# Substitutions in a nanobody against acylphosphatase

The target is acylphosphatase from Planctomycetia.

Target sequence: MQRQEVFFSGRVQGVGFRYTTRSIAARYAVTGYVENLPDGRVHMIAEGEPAEVKAFVRAVADEMQPNITDMKTDARAANGEFAGFTIRT

Starting nanobody, numbered sequentially along the chain: QVQLQESGGGLVQPGGSLRLSCAASGSFDNLISVGWYRQDPGKGRELVALINYAGRTLYAGSVKGRFTISRDNAKNTVYLEMSSLKPEDTAVYYCNAVFYDVYDRDLQFWGQGTQVTVSS

Predicted complex (target, then binder):
Amino acid sequence: MQRQEVFFSGRVQGVGFRYTTRSIAARYAVTGYVENLPDGRVHMIAEGEPAEVKAFVRAVADEMQPNITDMKTDARAANGEFAGFTIRT
Amino acid sequence: QVQLQESGGGLVQPGGSLRLSCAASGSFDNLISVGWYRQDPGKGRELVALINYAGRTLYAGSVKGRFTISRDNAKNTVYLEMSSLKPEDTAVYYCNAVFYDVYDRDLQFWGQGTQVTVSS
Repeated sequence: MQRQEVFFSGRVQGVGFRYTTRSIAARYAVTGYVENLPDGRVHMIAEGEPAEVKAFVRAVADEMQPNITDMKTDARAANGEFAGFTIRT
Repeated sequence: QVQLQESGGGLVQPGGSLRLSCAASGSFDNLISVGWYRQDPGKGRELVALINYAGRTLYAGSVKGRFTISRDNAKNTVYLEMSSLKPEDTAVYYCNAVFYDVYDRDLQFWGQGTQVTVSS
């Protein structure tokens, strides 16, 4: 299993980004969360099979593409700590 | 309020099989996912297997090919079929269910756990 940590920059807060991400996550076998950061970015952690996580992250980026000006990703081994895929506030 | 009740744990020999059940006392309406987690002595709790609302499944690498998760929506029950059990599978197994409510808040519920012991 892989973990991806993703930071989205742009007009990403106040536009339904987190709710859209959770809706997309239902179509993938992923766990983790999405949250707004105080600096205006959206932060996401996703864990799952490498191909599934990659497809999930791409689906989020494609759906929110008009709002995204920059996207930073870090991949590492998963530890299986998350229950479902949730929104954090 | 959803309550989760695990059953099916016990003592088995290596190579044996068990079926865990997790029965929910409430509706699976608004389900995000349901799954099984375990806690080994000296380790944190880890994902074993998960099935989401759309039926997508996720397995820990250590159990892939040996364990199968399934869900019976009519009975509000999730199962873990465990085969080719190893001493390393010894743990307390917890059922978890995650829902969203009408206010888009995520709600999590955990069972009390069931002991699985694999010993020669």

Every structure and binding outcome here is a computed prediction, and none has been measured.

1. Engineered into the starting nanobody, Leu58Ile greatly loosens predicted binding. In the binder's CDR2, Leu58 rests against target Met1, Ala29 and Gly48, whereas the isoleucine variant cannot be placed reliably on the target. The two side chains are equally large and both hydrophobic, so shape probably matters here. The starting sequence remains the working design.

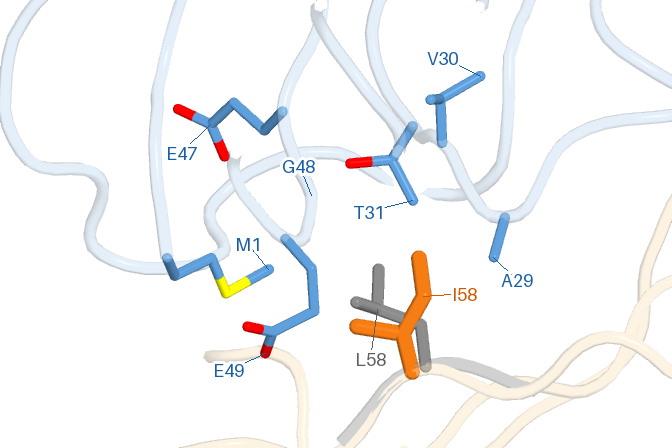
Leu58Ile, with the old side chain gray, the new one orange, and target residues including Met1, Ala29 and Gly48 blue. Dashes in these pictures mark polar contacts in a single prediction; some don't hold up in repeat predictions, and the text doesn't count them.

2. Checked in silico, Arg56Gln + Gln108Met looks like a downgrade and is dropped. Arg56 of CDR2 lies against target Tyr28 and Ala29 and forms a salt bridge with Glu52, while Gln108 of CDR3 only grazes target Ala83 and Thr86. The variant gives no dependable complex. Losing the arginine's contacts is a plausible cause, but the two effects cannot be separated.

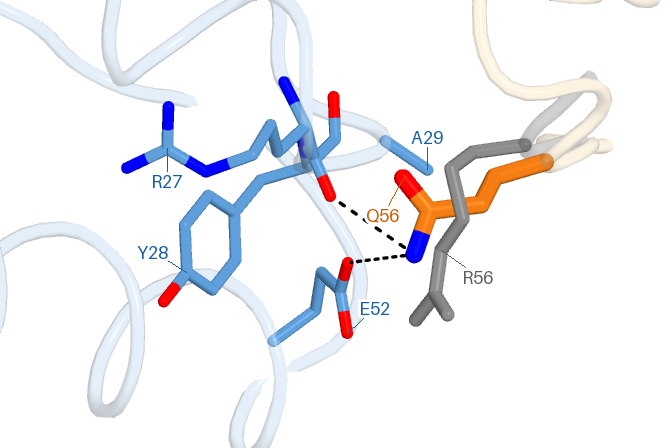
Arg56Gln beside target Arg27, Tyr28, Ala29 and Glu52.

3. The model indicates that Tyr53Ser strengthens the interface, and it enters the working design. The CDR2 tyrosine has no lasting contact with the target, and the serine only brushes target Ala26. These contacts do not explain the gain, although removing a bulky ring may help the loop settle beside the target helix.

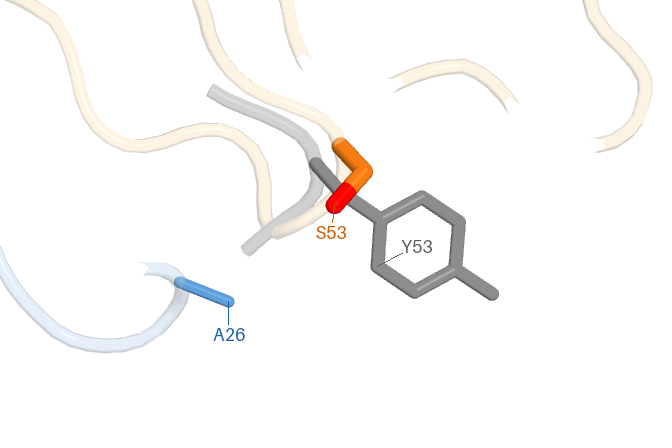
Tyr53Ser beside target Ala26.

4. When Val98Pro + Asp104Tyr is modeled, the complex is strongly destabilized, and neither substitution is kept. In CDR3, Val98 sits against target Ala83, and Asp104 touches and hydrogen-bonds to target Tyr19. No trustworthy binding arrangement emerges for the variant. Proline restricts the backbone and tyrosine adds bulk, so either could disturb the loop.

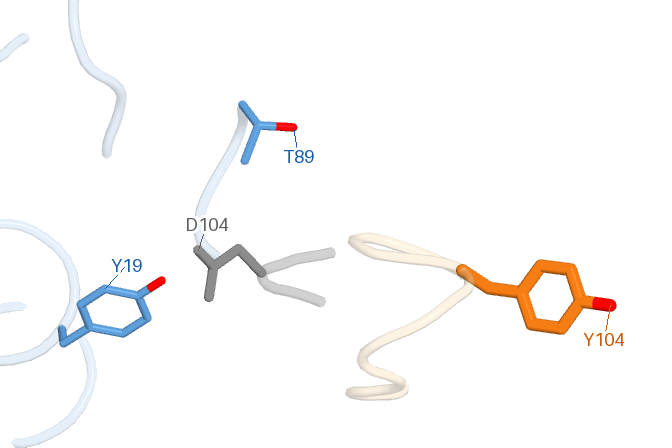
Asp104Tyr, laid onto the earlier design's pose, with target Tyr19 and Thr89.

5. Built into the working design, Ala54Arg + Asp104Gly tightens predicted binding, and both are carried forward. In CDR2, the longer Arg54 turns a glancing contact with target Ala26 into real packing, despite lying near the like-charged target Arg27. In CDR3, Gly104 gives up the aspartate's contacts with target Tyr19 and hydrogen-bonds through its backbone to target Arg22. Either change along this helix could supply the gain.

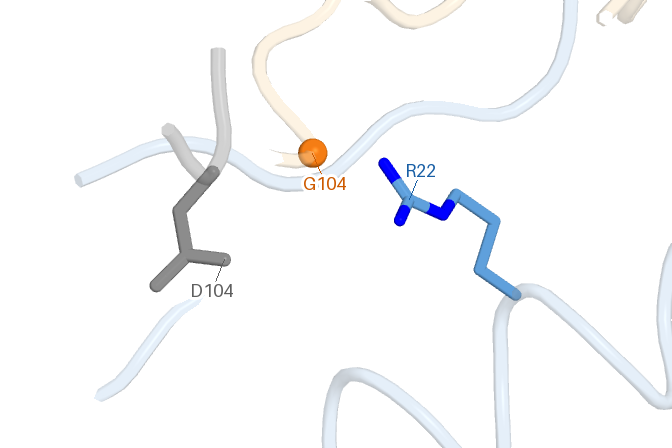
Asp104Gly near target Arg22, with the old binder laid onto the new pose.

6. In silico, Ser33Ala + Gly104Ala looks like a severe downgrade and is discarded. Ser33 of CDR1 lightly touches target Ala83 and Gly84, and Gly104 provides the backbone bond to target Arg22. With a hydroxyl removed at one site and a methyl added at the other, the binder's placement becomes uncertain, and either change could be responsible.

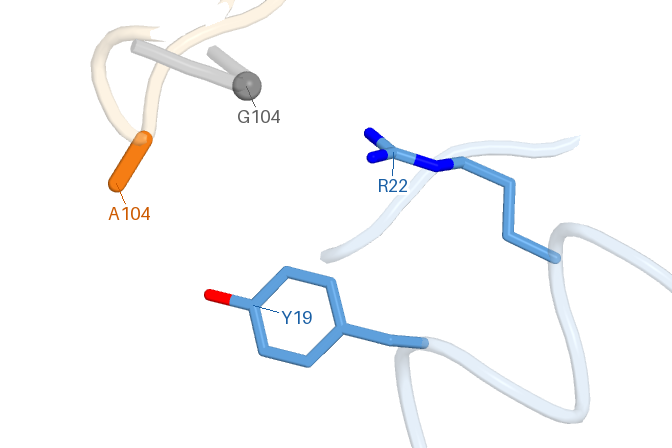
Gly104Ala, laid onto the earlier design's pose, with target Tyr19 and Arg22.

7. According to the model, Tyr100Thr + Gly104Ala leaves the interface about as strong as before, so the working design stands. Ala104 loses the backbone bond and only skims target Tyr19 and Arg22. Elsewhere in CDR3, Thr100 hydrogen-bonds to that arginine, which Tyr100 scarcely reached, and binder Asp106 gains packing against it. These changes may cancel. Alanine's acceptability at 104 here also casts suspicion on Ser33Ala in design 6.

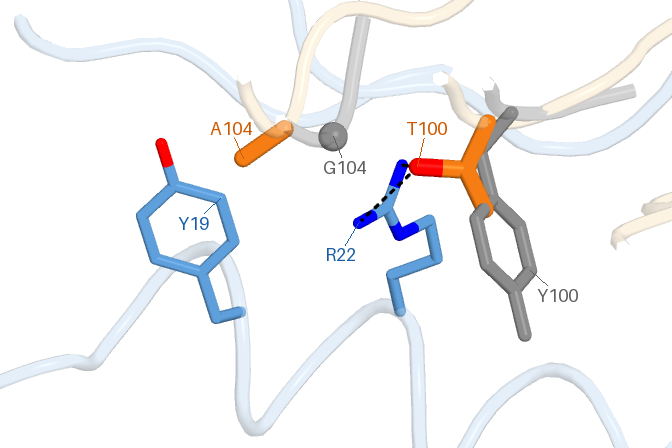
Tyr100Thr + Gly104Ala beside target Tyr19 and Arg22.

8. When Tyr100His + Gly104Ser is modeled, the stability of the complex is essentially unaffected, and the pair is not adopted. His100 both leans on and hydrogen-bonds to target Arg22, while Ser104 loses the glycine's bond and holds no persistent contact. Again, a polar contact gained at binder position 100 seems to offset one lost at 104.

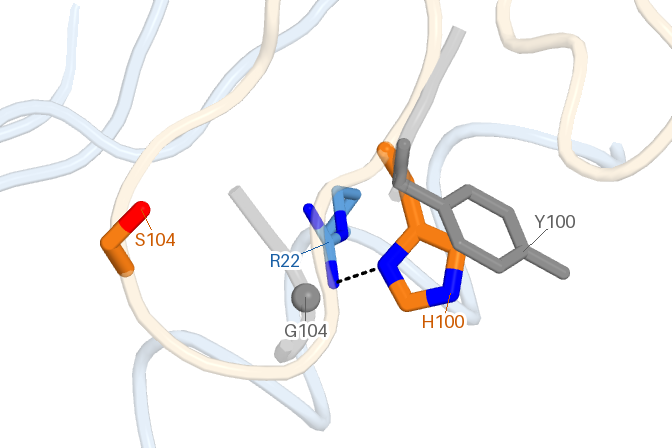
Tyr100His + Gly104Ser beside target Arg22.

9. Introduced into the working design, Arg56Lys + Thr57Ile tightens predicted binding, and both are retained. Lys56 gives up the salt bridge to target Glu52 but extends its packing from Tyr28 and Ala29 to Arg27. Its CDR2 neighbor at 57 only grazes target Ala29, as either threonine or isoleucine. The salt bridge appears dispensable here, though the gain cannot be assigned to one substitution.

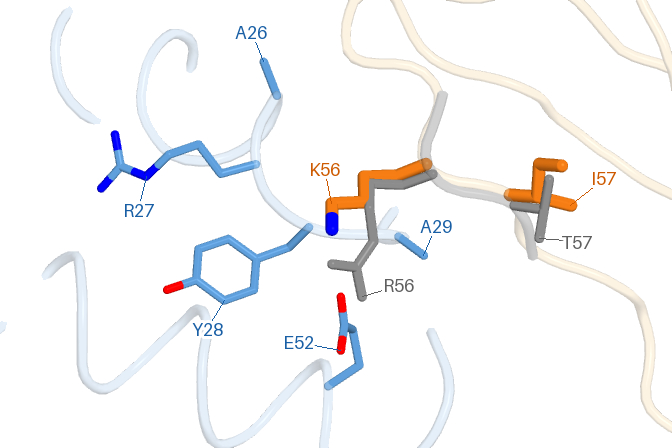
Arg56Lys + Thr57Ile with target Ala26 to Ala29 and Glu52.

10. Checked computationally, Arg54Ala looks like a downgrade, so arginine stays. This reversal isolates one half of design 5, and it reduces the packing against target Ala26 to a faint touch. The arginine's long aliphatic stem probably covers a patch of helix that a methyl group can hardly reach.

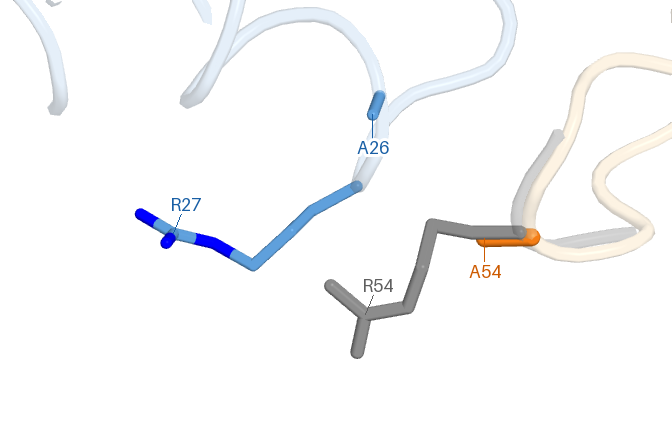
Arg54Ala beside target Ala26 and Arg27.

11. The model indicates that Leu58Glu greatly weakens the interface, and leucine is kept. The glutamate variant has no reliable bound position. Target Met1, Ala29 and Gly48 offer leucine a largely nonpolar seat, where a carboxylate would probably shed water with little compensation. Nearby target Glu47 and Glu49 may also repel it.

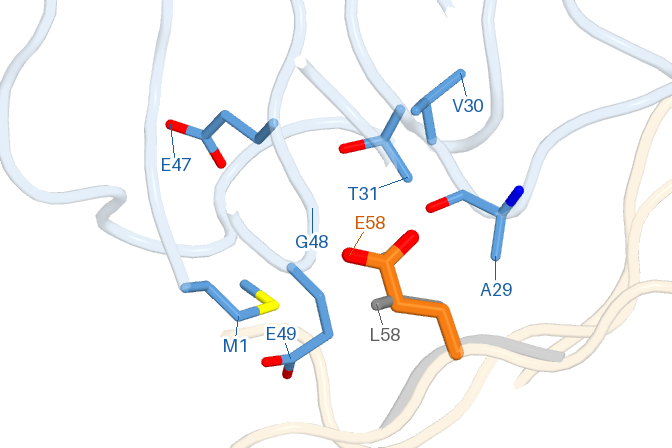
Leu58Glu, laid onto the earlier design's pose, with target residues including Met1, Ala29 and Glu47 to Glu49.

12. When Ser33Thr is modeled, the complex is strongly destabilized, and serine remains. Where serine only brushes the target loop, threonine presses against target Gly84 and hydrogen-bonds to its backbone. However, the salt bridge between binder framework Lys64 and target Glu49 disappears. The added methyl may shift the whole binder, so that a local gain costs more elsewhere.

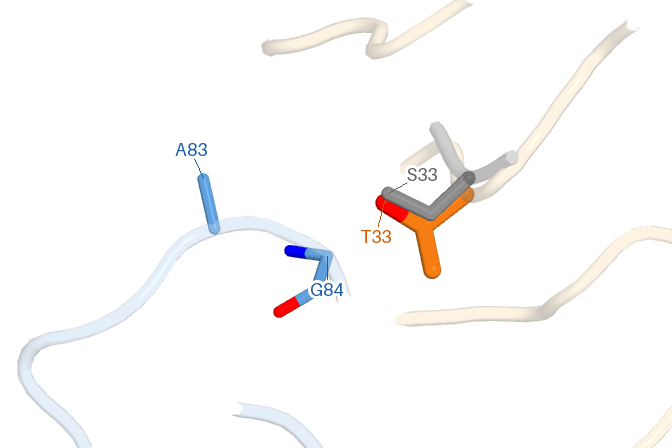
Ser33Thr beside target Ala83 and Gly84.

13. Engineered into the working design, Phe28Leu + Ile32Leu roughly preserves predicted binding and is not carried forward. Position 28 of CDR1 has no sustained target contact with either side chain. Ile32 skims target Arg22, Gly84 and Phe85, whereas Leu32 settles against Arg22. Both exchanges conserve hydrophobic character at what appears to be the margin of the interface.

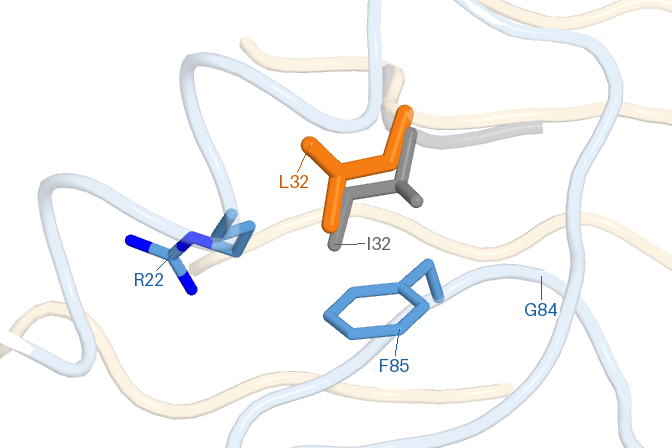
Ile32Leu with target Arg22, Gly84 and Phe85.

14. In silico, Arg54Gly + Lys56Arg looks like an even trade, and the working design is unchanged. Gly54 loses most of the contact with target Ala26, and binder Lys64 loses its salt bridge to target Glu49. In return, Arg56 keeps the lysine's packing and pairs with target Glu52, while binder Asn52 gains a hydrogen bond to the backbone of target Ala25. These gains may explain why removing Arg54 costs less than in design 10.

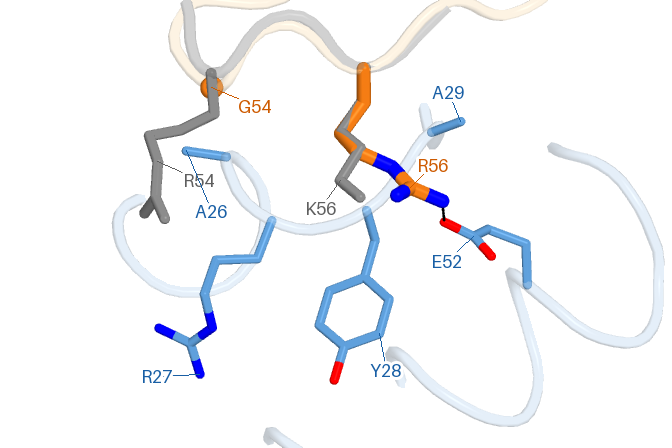
Arg54Gly + Lys56Arg with target Ala26 to Ala29 and Glu52.

15. According to the model, Tyr100Trp sharply weakens the interface, and it is rejected. In the current working design Tyr100 lies against target Arg22, but tryptophan makes only marginal contact. Since the smaller threonine and histidine are tolerated alongside changes at 104, the double ring is probably too large to fit beside the arginine.

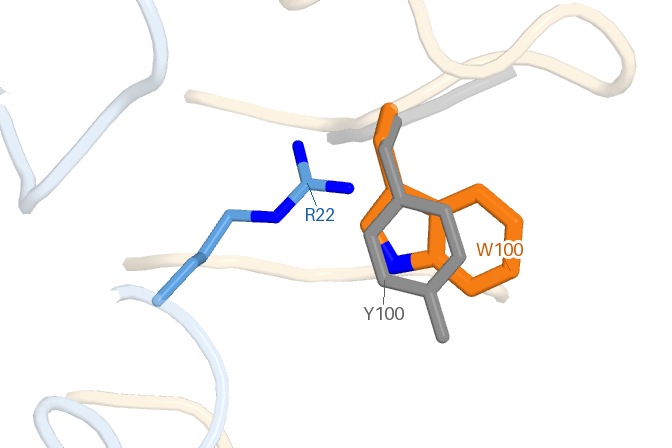
Tyr100Trp beside target Arg22.

16. When Asp106Glu is modeled, the complex is greatly destabilized, so aspartate stays. Asp106 of CDR3 forms a salt bridge with target Arg22, rests on Thr86 and hydrogen-bonds to the backbone of Ile87, linking helix and strand. Glutamate holds only Thr86, through packing and a hydrogen bond. Binder Gly104 also loses its bond to target Arg22, although binder Ser33 gains one to the backbone of target Gly84. One extra methylene apparently puts the same charge out of position.

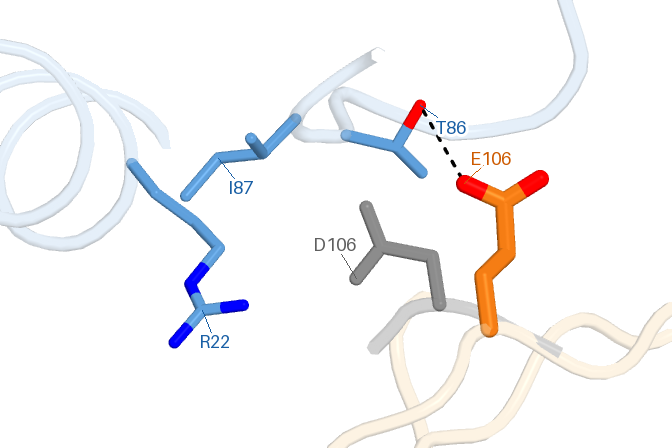
Asp106Glu with target Arg22, Thr86 and Ile87.

17. Built into the working design, Leu50Val + Leu58Ile greatly loosens predicted binding and is set aside. In CDR2, the shorter Val50 loses the leucine's contact with target Thr31. Ile58 keeps target Ala29 but exchanges Met1 and Gly48 for Val30, and binder Leu47 also loses its hold on Met1. Design 1 suggests that Leu58Ile could account for the loss, leaving the share of Leu50Val unknown.

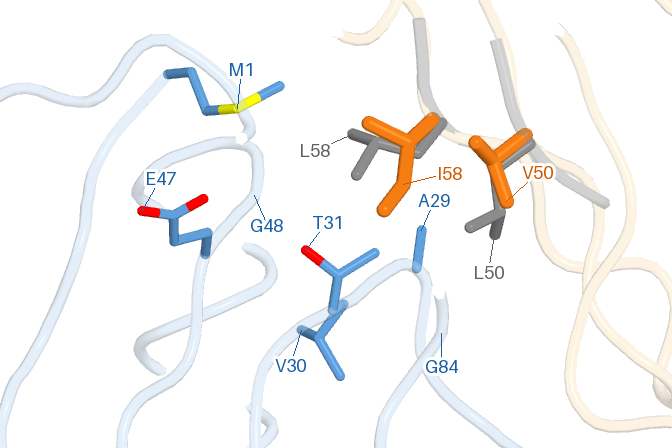
Leu50Val + Leu58Ile with target residues including Met1, Ala29, Val30, Thr31 and Gly48.

The best overall is design 9, which carries Tyr53Ser + Ala54Arg + Arg56Lys + Thr57Ile + Asp104Gly. It is predicted to bind far better than the starting nanobody, and its interface is modeled with confidence.

Final sequence: QVQLQESGGGLVQPGGSLRLSCAASGSFDNLISVGWYRQDPGKGRELVALINSRGKILYAGSVKGRFTISRDNAKNTVYLEMSSLKPEDTAVYYCNAVFYDVYGRDLQFWGQGTQVTVSS

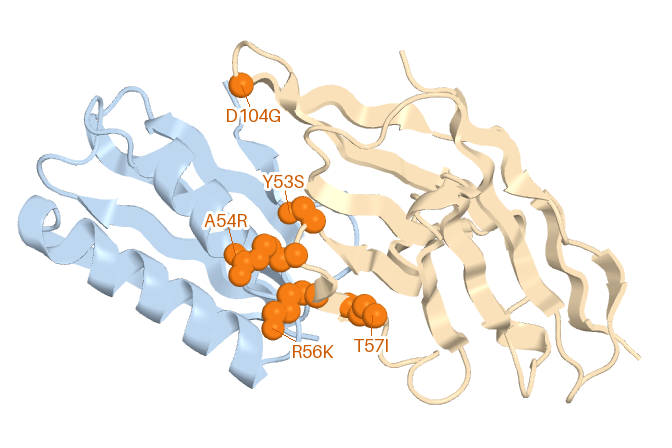
The whole final complex, with the target pale blue, the binder pale orange, and side chains that differ from the start as orange spheres.

Against this target, the predictions favor a CDR2 that fits closely over the helix end and adjoining surface. Binder Leu58 suits the nonpolar patch at target Met1, Ala29 and Gly48, and long, basic side chains at binder positions 54 and 56 cover target Ala26 to Ala29. Serine is preferred to tyrosine at 53. In CDR3, they favor engaging target Arg22 with the short carboxylate of Asp106, supported by Tyr100 and the backbone of Gly104. A smaller hydrogen-bonding residue at 100 may compensate when that glycine is replaced.

Binder framework residues also carry the modeled interface, although none is varied here: Tyr37 meets target Phe82 and Ala83, Leu47 meets target Met1 and Gly80, and Lys64 pairs with target Glu49. In the binder's loops, Leu50 and Val98 add hydrophobic packing, and Asn52 bonds to the target backbone.

The predictions disfavor isoleucine or glutamate at binder position 58, threonine at 33, tryptophan at 100 and glutamate at 106. Most of these are conservative substitutions, which suggests that length and branching matter here as much as chemical class.